# Antibody variants against HesB

The target is the Fe-S cluster assembly protein HesB from Eubacteriales.

Target sequence (its residues carry no prefix): MEDMNILITNEAKKELDKLLASSDKTCIRILTRCITMTSDAKVDLELDEPNDNDNLYDVDGYKVIINKVLDSQMNYITISFGGLLSRGSFCVDVDFNFYY

Starting antibody Fv (heavy chain H: and light chain L:, each numbered sequentially): VH: EVQLVQSGAEVKKPGESLKISCKGSGYTFTSYNIAWVRQMPGKGLEWMGMIDPKFDVIRYSPSFQGQVTISADKSITTAYLQWSSLKASDTAMYYCARVGTEEEGGFAYWGQGTLVTVSS VL: DIVMTQTPLSSPVTLGQPASISCRSSQSLLTVFGTNALSWLQQRPGQPPRLLIYKASNRASGVPDRFSGSGAGTDFTLKISRVEAEDVGVYYCMQNVDRTPTFGGGTKVEIK

In silico complex, binder last:
Amino acid sequence: MEDMNILITNEAKKELDKLLASSDKTCIRILTRCITMTSDAKVDLELDEPNDNDNLYDVDGYKVIINKVLDSQMNYITISFGGLLSRGSFCVDVDFNFYY
Amino acid sequence: EVQLVQSGAEVKKPGESLKISCKGSGYTFTSYNIAWVRQMPGKGLEWMGMIDPKFDVIRYSPSFQGQVTISADKSITTAYLQWSSLKASDTAMYYCARVGTEEEGGFAYWGQGTLVTVSS
Amino acid sequence: DIVMTQTPLSSPVTLGQPASISCRSSQSLLTVFGTNALSWLQQRPGQPPRLLIYKASNRASGVPDRFSGSGAGTDFTLKISRVEAEDVGVYYCMQNVDRTPTFGGGTKVEIK
């Protein structure tokens, strides 16, 4: 099984620490989410607990969970916080091998 | 104009090292992955692996893991495929291709190929 | 790895007649966004591969409309409505739904 490459920026780590401290959830879930008011989707994150359909990763002490189907389609993930497109929020940048 | 220009043909002996190149031009090199594809004489295409030159993320096909090294030098917009010790079975044509998520689909741009001949 | 099976292995065709090539995958090629990550490549003798079709049915830029792709999931077809001399070569299907893209074994199209 090839390793999933997951990068978490220092700014994102600071914000994740805040979220985890205020939650009873222990893991960061990577998921697809419908974009509001459209049929489009994006890759995003939320706090959650693992299930049998997840792969679990330890990334710099953070537990990241990803549904196995989604996991299989991504080459790498970058979790960042506070960019032009993500003012005051997380951004999950993903690399796929396919065009969509 | 997007171009991938590969290094010239190589004739080598078993046990020698080799590094072949794929120079990208006409686009932002770090915005796209570069894949390597092998074609043995008279055979089909085999995906060997790829590199994301922005983050130096490298992925190998299980069949090629540990057999070759993929790398890139973004300062000269060039990707590389490298063997530490060639075998006669490495005789093949090697292609690079640009991989992306834009409208024209992935694998729309291919290098011209580099023929590697390893005589036993 | 996802196994891609092409049929036929060889397709000798009379000029002006149609050709049809099948590609089947061992797993679904459906992406998490609902598209099919299946491409068709053409390799003319002595040339690098050339992209013909992506997302199962979209023609790449500069590809004549006599080429068409269809299918979904695990079963895909490339059709050439009227084969021309320039269409001689080997055709490959390729999946890129997952981290390890794979190719079909190829189908040789030749004029008889």

Every structure and outcome here comes from a model's prediction rather than from an experiment.

## The light-chain loops

The starting design is the first template, the running best on which each step is built. Its L:V97 rests against Q73, while L:R99 forms a salt bridge with D71 and hydrogen bonds to the backbone of D71, S72 and M74. Do V to L at position L:97 and R to A at position L:99 improve predicted binding, or are they a liability?

They are a severe liability. The model cannot place the antibody with confidence. Alanine lacks arginine's charge and reach, which is a likely cause, although the leucine may contribute.

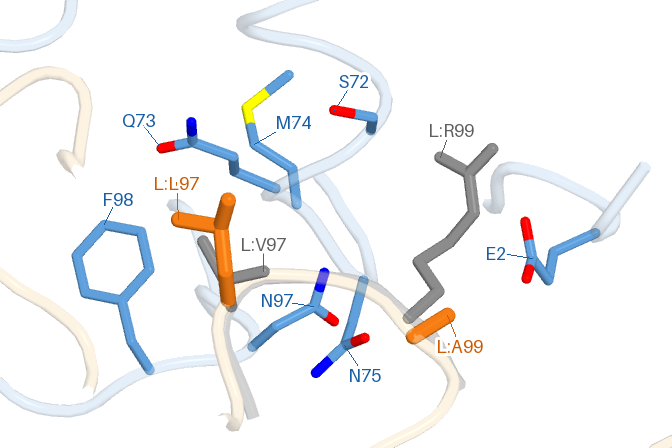
R to A at L:99 and V to L at L:97 are shown with old side chains gray, new ones orange, and target residues, including S72, Q73 and M74, blue. In every panel, a dashed line is a polar contact in that particular model; only those that persist from model to model count as bonds in the text.

L:V32 nestles against T32, L70 and F96, and the framework residue L:Y54 touches Y99. Is predicted binding preserved, improved or reduced after V to Q at position L:32 and Y to F at position L:54?

Reduced. L:F54 still meets Y99, but L:Q32 loses T32 and F96, keeping L70 and a backbone hydrogen bond to Q73. A flexible, polar amide probably suits this largely hydrophobic patch less well than compact valine.

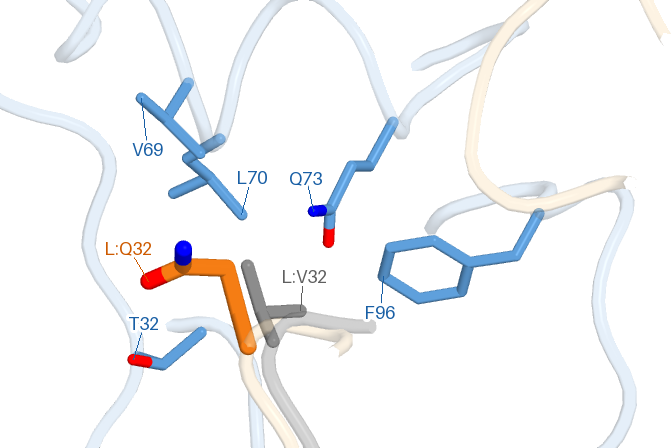
V to Q at L:32 is shown with target T32, L70, Q73 and F96.

L:K55 lies against Y99, and L:R99 pairs with D71. What is the predicted verdict on K to L at position L:55 with R to W at position L:99?

Strongly detrimental. No reliable complex emerges. Tryptophan is large but uncharged, suggesting that bulk cannot replace arginine's polar bonds, though the effect of losing the lysine cannot be separated out.

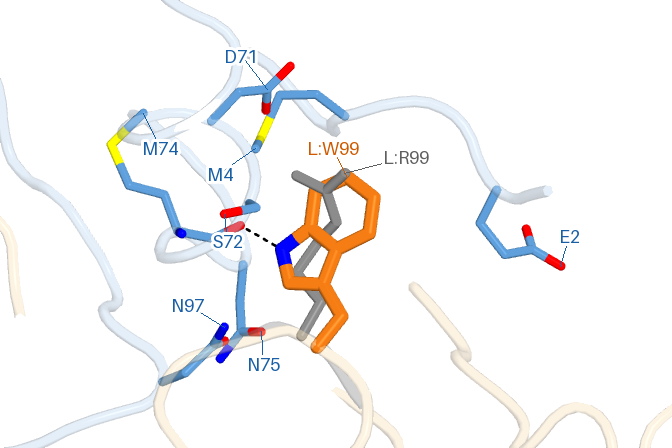
R to W at L:99 is shown with target D71, S72 and M74.

L:T35 only grazes Y99 and Y100, whereas L:R99 holds both D71 and the nearby backbone. How is binding expected to compare with the template after T to N at position L:35 and R to K at position L:99?

It is likely impaired. The antibody shifts, and L:N35 gains a hydrogen bond to Y100. L:K99 lies against N97 and makes none of the arginine's bonds. Positive charge alone seems insufficient, perhaps because arginine's flat guanidinium group can span several acceptors at once.

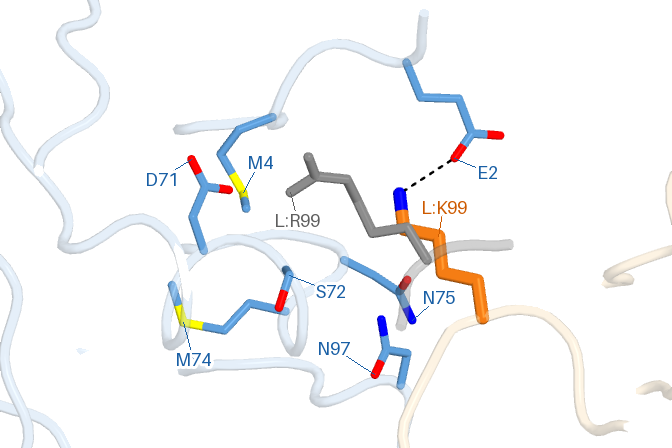
R to K at L:99 is shown with target D71, M74 and N97.

L:N96 hydrogen bonds to the backbone of N97 and sits against N97 and F98; L:T35 skims Y99 and Y100. Do T to A at position L:35 and N to P at position L:96 help or hurt modelled binding?

They hurt it. L:A35 has no lasting contact, and L:P96 hardly reaches N97 or F98. Proline cannot donate a hydrogen bond and restricts the loop, which may explain the decline.

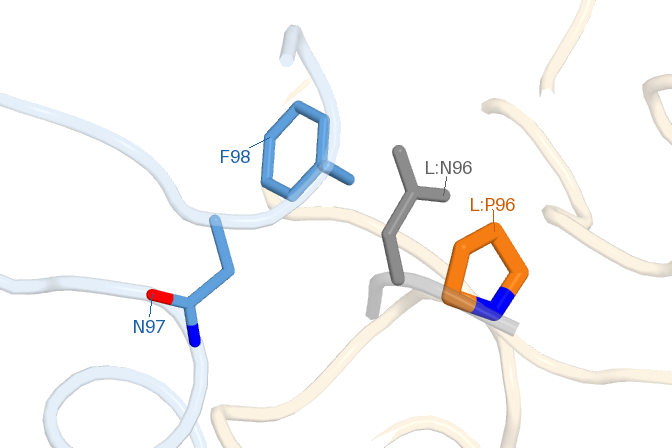
N to P at L:96 is shown with target N97 and F98.

L:V97 contacts Q73, beside the stretch from D71 to M74 that L:R99 grips. Is computed binding preserved, improved or reduced after V to N at position L:97 and R to N at position L:99?

Greatly reduced. The antibody's placement becomes uncertain. Asparagine can form hydrogen bonds, but it is neutral and probably too short to stand in for arginine.

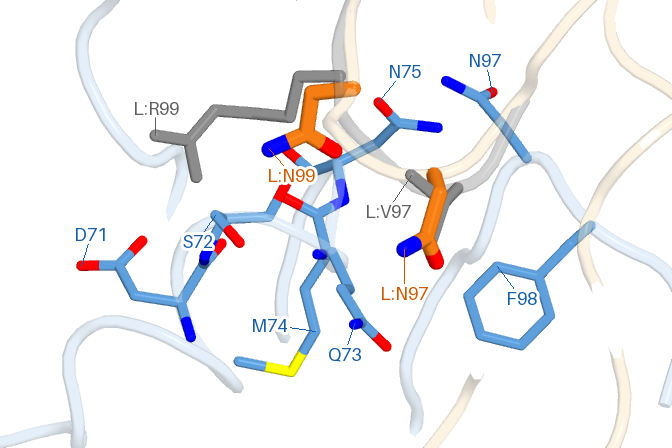
R to N at L:99 and V to N at L:97 are overlaid on the template's pose, near target D71, Q73 and M74.

## CDR-H2, CDR-H3 and the target's aromatic tail

H:E102 brushes Y99, and L:D98 uses its backbone to hydrogen bond with N97. What is the modelled verdict on E to G at position H:102 with D to Q at position L:98?

Neutral, so the template stays. H:G102 remains at the fringe of Y99, while L:Q98 keeps the bond and adds contact with S72. A bond made through the backbone plausibly tolerates a change of side chain.

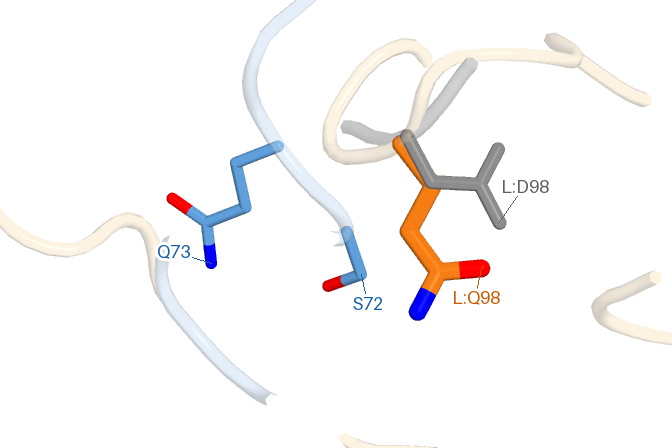
D to Q at L:98 is shown with target S72 and Q73.

H:F55 leans on Y76, and L:T35 makes only glancing contact with Y99 and Y100. What binding is expected after F to Y at position H:55 and T to F at position L:35?

It is likely comparable to the template's, and neither mutation is kept. H:Y55 retains Y76. L:F35 reaches F98, but L:Y54 and L:K55 let go of Y99, so gains and losses may cancel.

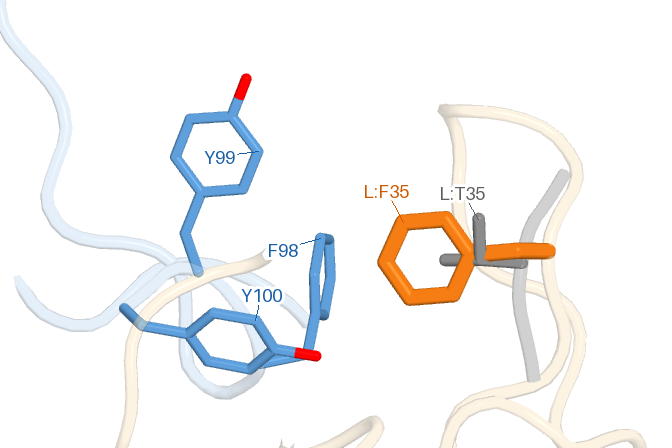
T to F at L:35 is shown with target F98, Y99 and Y100.

L:N96 bonds to the backbone of N97, and L:R99 to D71 and M74. Do N to V at position L:96 and R to S at position L:99 improve predicted binding, or are they a liability?

They are a major liability. The model finds no convincing arrangement of the partners. Two hydrogen-bonding side chains of CDR-L3 are replaced together, and either loss could contribute.

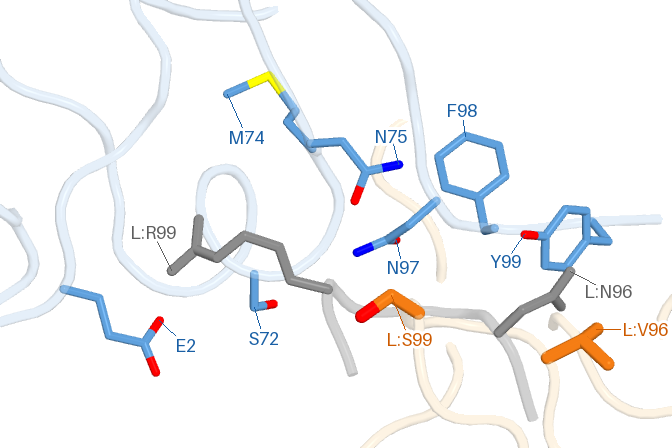
R to S at L:99 and N to V at L:96 are shown with target M74, N97 and F98.

H:D52 hydrogen bonds to Y76 and sits close to D95, another acid. H:T101 lightly touches F96, F98 and Y99. Is predicted binding preserved, improved or reduced after D to S at position H:52 and T to D at position H:101?

Improved, and both mutations enter the template. H:S52 just grazes D95, and H:D101 has no stable contact. The antibody shifts: H:K54 gains a salt bridge with D93, and H:N33 and H:M50 trade earlier contacts for Y100. Relief of repulsion from D95 is a plausible reason, though this step isolates neither mutation.

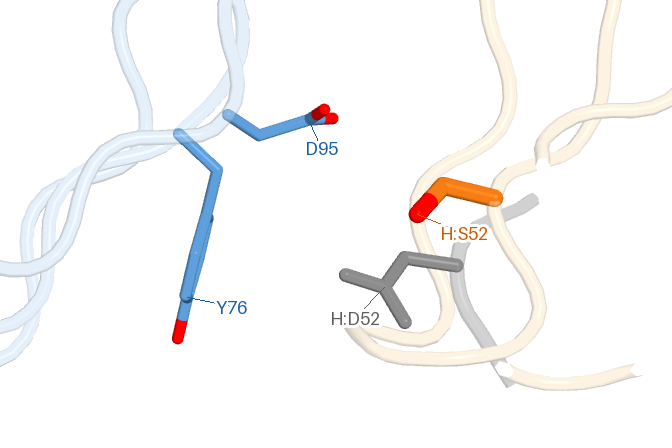
D to S at H:52 is shown with target Y76 and D95.

In this template, neither H:I58 nor L:T35 touches the target consistently. What is the computed verdict on I to L at position H:58 with T to F at position L:35?

Beneficial, and both are carried forward. H:L58 stays out of contact, L:F35 settles against F98 and Y99, and H:N33 regains a hydrogen bond to D95. Added aromatic packing may explain the gain. The same phenylalanine was part of a neutral pair earlier, so any benefit seems to depend on the pose or the accompanying mutation.

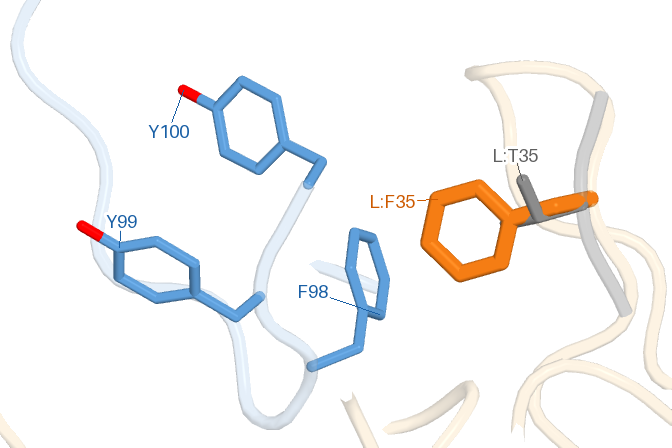
T to F at L:35 is shown beside target F98, Y99 and Y100.

## Around the target's helix and D95

H:S52 sits at the edge of D95. L:R99 still holds D71 and M74, and its backbone bonds to N97. How is binding expected to compare with the template after S to R at position H:52 and R to S at position L:99?

It is likely much impaired. The complex can no longer be modelled reliably. An arginine near D95 might seem attractive, but it apparently cannot offset the one lost at D71, and it may crowd its own site.

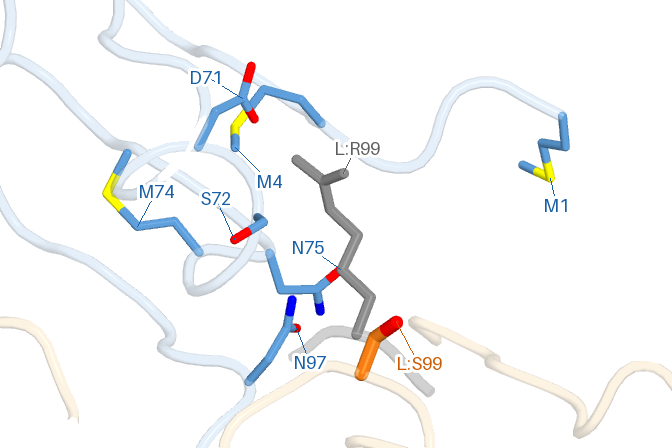
R to S at L:99 is shown with target D71, M74 and N97.

L:V32 fits against T32, L70 and Q73, and L:V97 also meets Q73. Do V to Y at position L:32 and V to T at position L:97 strengthen or weaken predicted binding?

They weaken it sharply. L:Y32 extends to N67 and V69, but neither new side chain packs well against Q73, and L:L30 loses its backbone hydrogen bond to that residue. The looser hold on Q73 probably outweighs the added contacts.

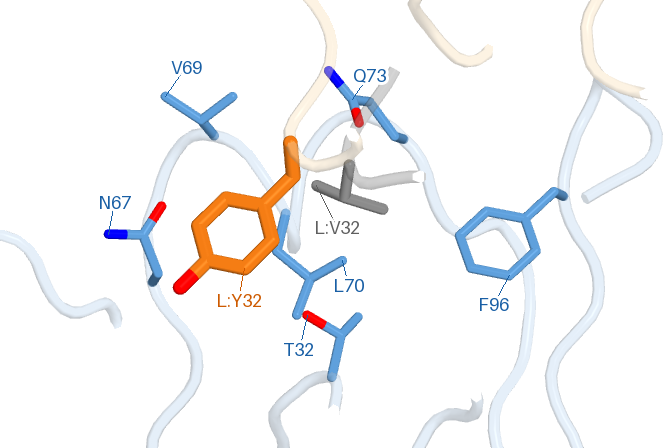
V to Y at L:32 is shown with target T32, N67, V69, L70 and Q73.

H:S52 scarcely meets D95, while L:R99 is salt-bridged to D71. Is modelled binding preserved, improved or reduced after S to F at position H:52 and R to L at position L:99?

Greatly reduced. No trustworthy pose is left to inspect. Leucine offers nothing polar to D71 or the neighboring carbonyls, and a bulky ring beside D95 may add to the trouble.

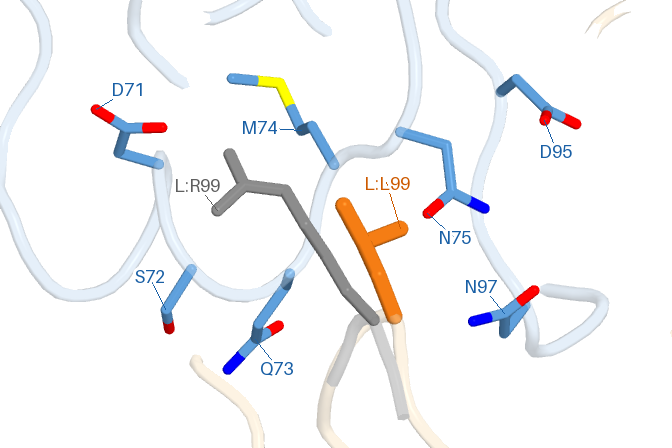
R to L at L:99 is overlaid on the template's pose, near target D71, M74 and N97.

L:V32 contacts T32, L70 and Q73, and L:T100 only brushes N97. What is the predicted verdict on V to Y at position L:32, this time with T to N at position L:100?

Detrimental, though less so than the earlier tyrosine pair. L:Y32 again reaches N67 and V69 while giving up packing against Q73, but L:L30 keeps its bond. L:N100 remains marginal, so suspicion falls on the tyrosine, which may be too large here.

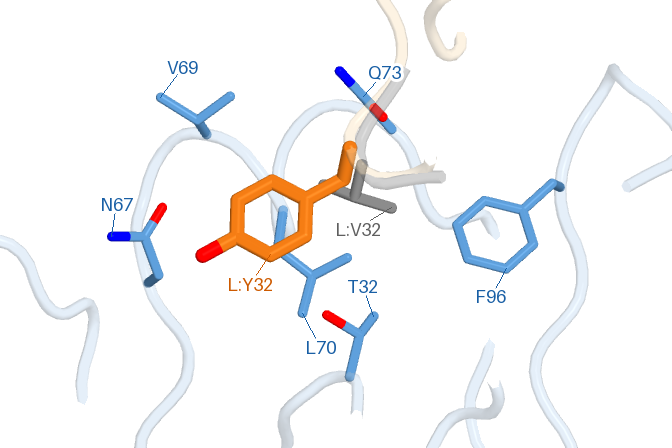
V to Y at L:32 is shown among target N67, V69, L70, Q73 and F96.

H:F55 now spans Y76, D93, V94 and D95, while L:R99 bonds to D71, M74 and N97. What binding is expected after F to L at position H:55 and R to G at position L:99?

It is likely far weaker than the template's. The model settles on no dependable binding mode. Glycine removes the arginine side chain entirely and may loosen the loop, which obscures any cost of the smaller residue at H:55.

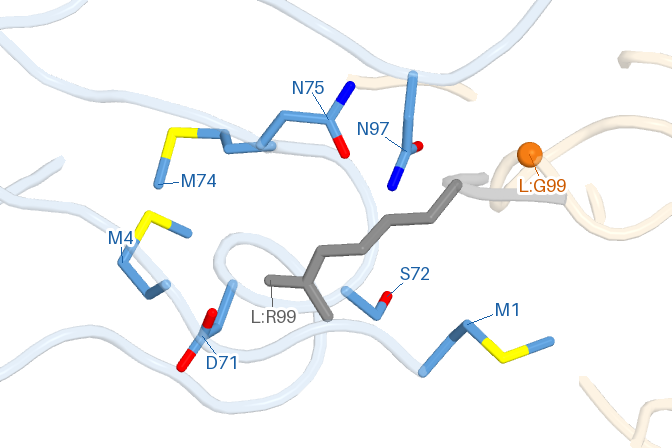
R to G at L:99 is shown with target D71, M74 and N97.

## The target's C-terminal strand and tail

H:G100 makes no persistent contact, and L:F33 lies among A41, F96 and F98. Do G to I at position H:100 and F to I at position L:33 improve computed binding, or are they a liability?

They are a serious liability. L:I33 keeps the same neighbors and H:I100 merely grazes Y99, so the local contacts explain little. Elsewhere, H:N33 loses its hydrogen bond to D95 and H:R59 its bond to the N75 backbone. Isoleucine may fill the aromatic site poorly, or replacing glycine may strain CDR-H3.

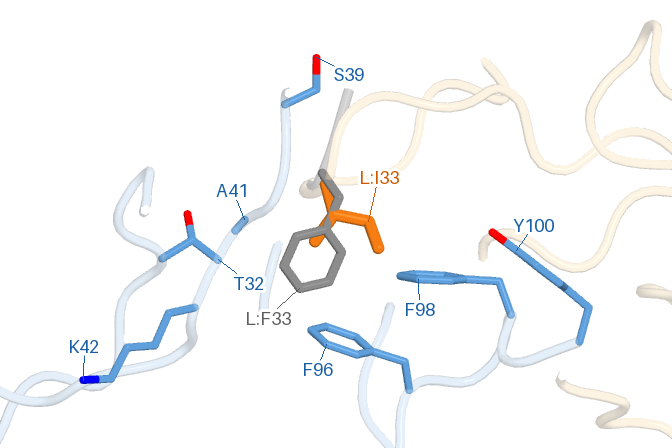
F to I at L:33 is shown with target A41, F96, F98 and Y100.

H:K54 forms a salt bridge with D93, and H:E102 now rests on Y99. Is predicted binding preserved, improved or reduced after K to R at position H:54 and E to G at position H:102?

Improved, and both mutations are kept. H:R54 maintains the salt bridge. H:G102 releases Y99, which gains a hydrogen bond with the H:S31 backbone and contact with H:V99. Arginine may pair better with D93, or glycine may give Y99 room to settle. That glycine was part of a neutral pair on the starting template, so any benefit probably depends on context.

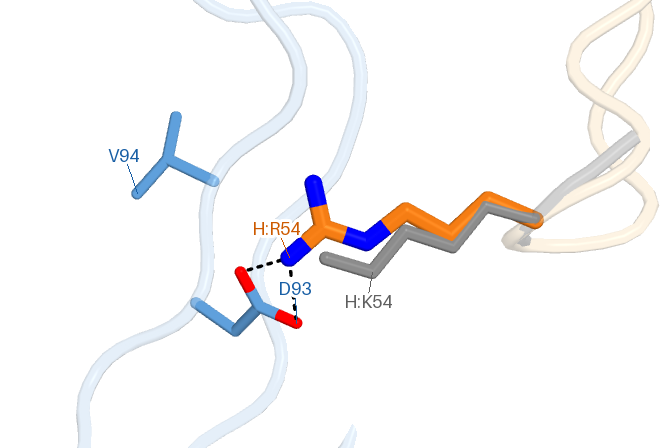
K to R at H:54 is shown with target D93 and V94.

## The whole interface

The best design is this last template, predicted to bind far better than the start. It carries D to S at H:52, K to R at H:54, I to L at H:58, T to D at H:101, E to G at H:102 and T to F at L:35.

Its sequence: VH: EVQLVQSGAEVKKPGESLKISCKGSGYTFTSYNIAWVRQMPGKGLEWMGMISPRFDVLRYSPSFQGQVTISADKSITTAYLQWSSLKASDTAMYYCARVGDGEEGGFAYWGQGTLVTVSS VL: DIVMTQTPLSSPVTLGQPASISCRSSQSLLTVFGFNALSWLQQRPGQPPRLLIYKASNRASGVPDRFSGSGAGTDFTLKISRVEAEDVGVYYCMQNVDRTPTFGGGTKVEIK

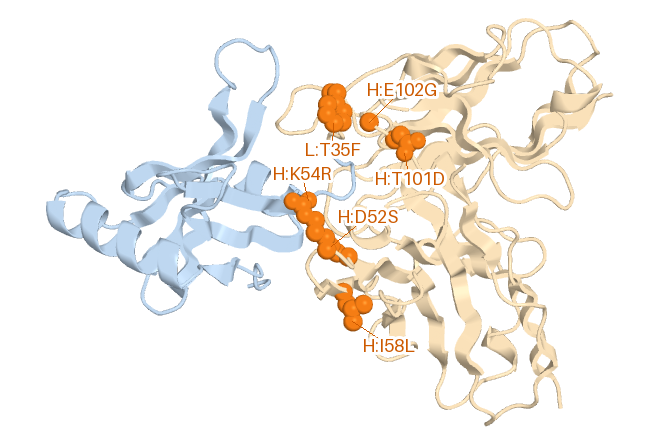
The final complex is shown with the target pale blue, the antibody pale orange and the side chains that differ from the start as orange spheres.

The predictions favor arginine at L:99 most consistently, where it engages D71 and the adjacent backbone. Every pair that replaces it fares worse, and only the lysine variant retains a credible pose. Nearby, they favor compact valines at L:32 and L:97 against the helix, and asparagine at L:96 to bond with the N97 backbone.

At the aromatic tail, the favored design places phenylalanines at L:33 and L:35 against F98 and Y100, with glycines at H:100 and H:102. Along the acidic strand, it offers arginine at H:54 to D93, a small neutral residue at H:52, a hydrogen bond from H:N33 to D95, and an aromatic ring at H:55 that also covers Y76.

Because the mutations come in pairs, these individual preferences remain inferences. The predictions argue against an acid beside D95, a long polar or bulky residue at L:32, proline at L:96, isoleucines at H:100 and L:33 together, and above all giving up L:R99.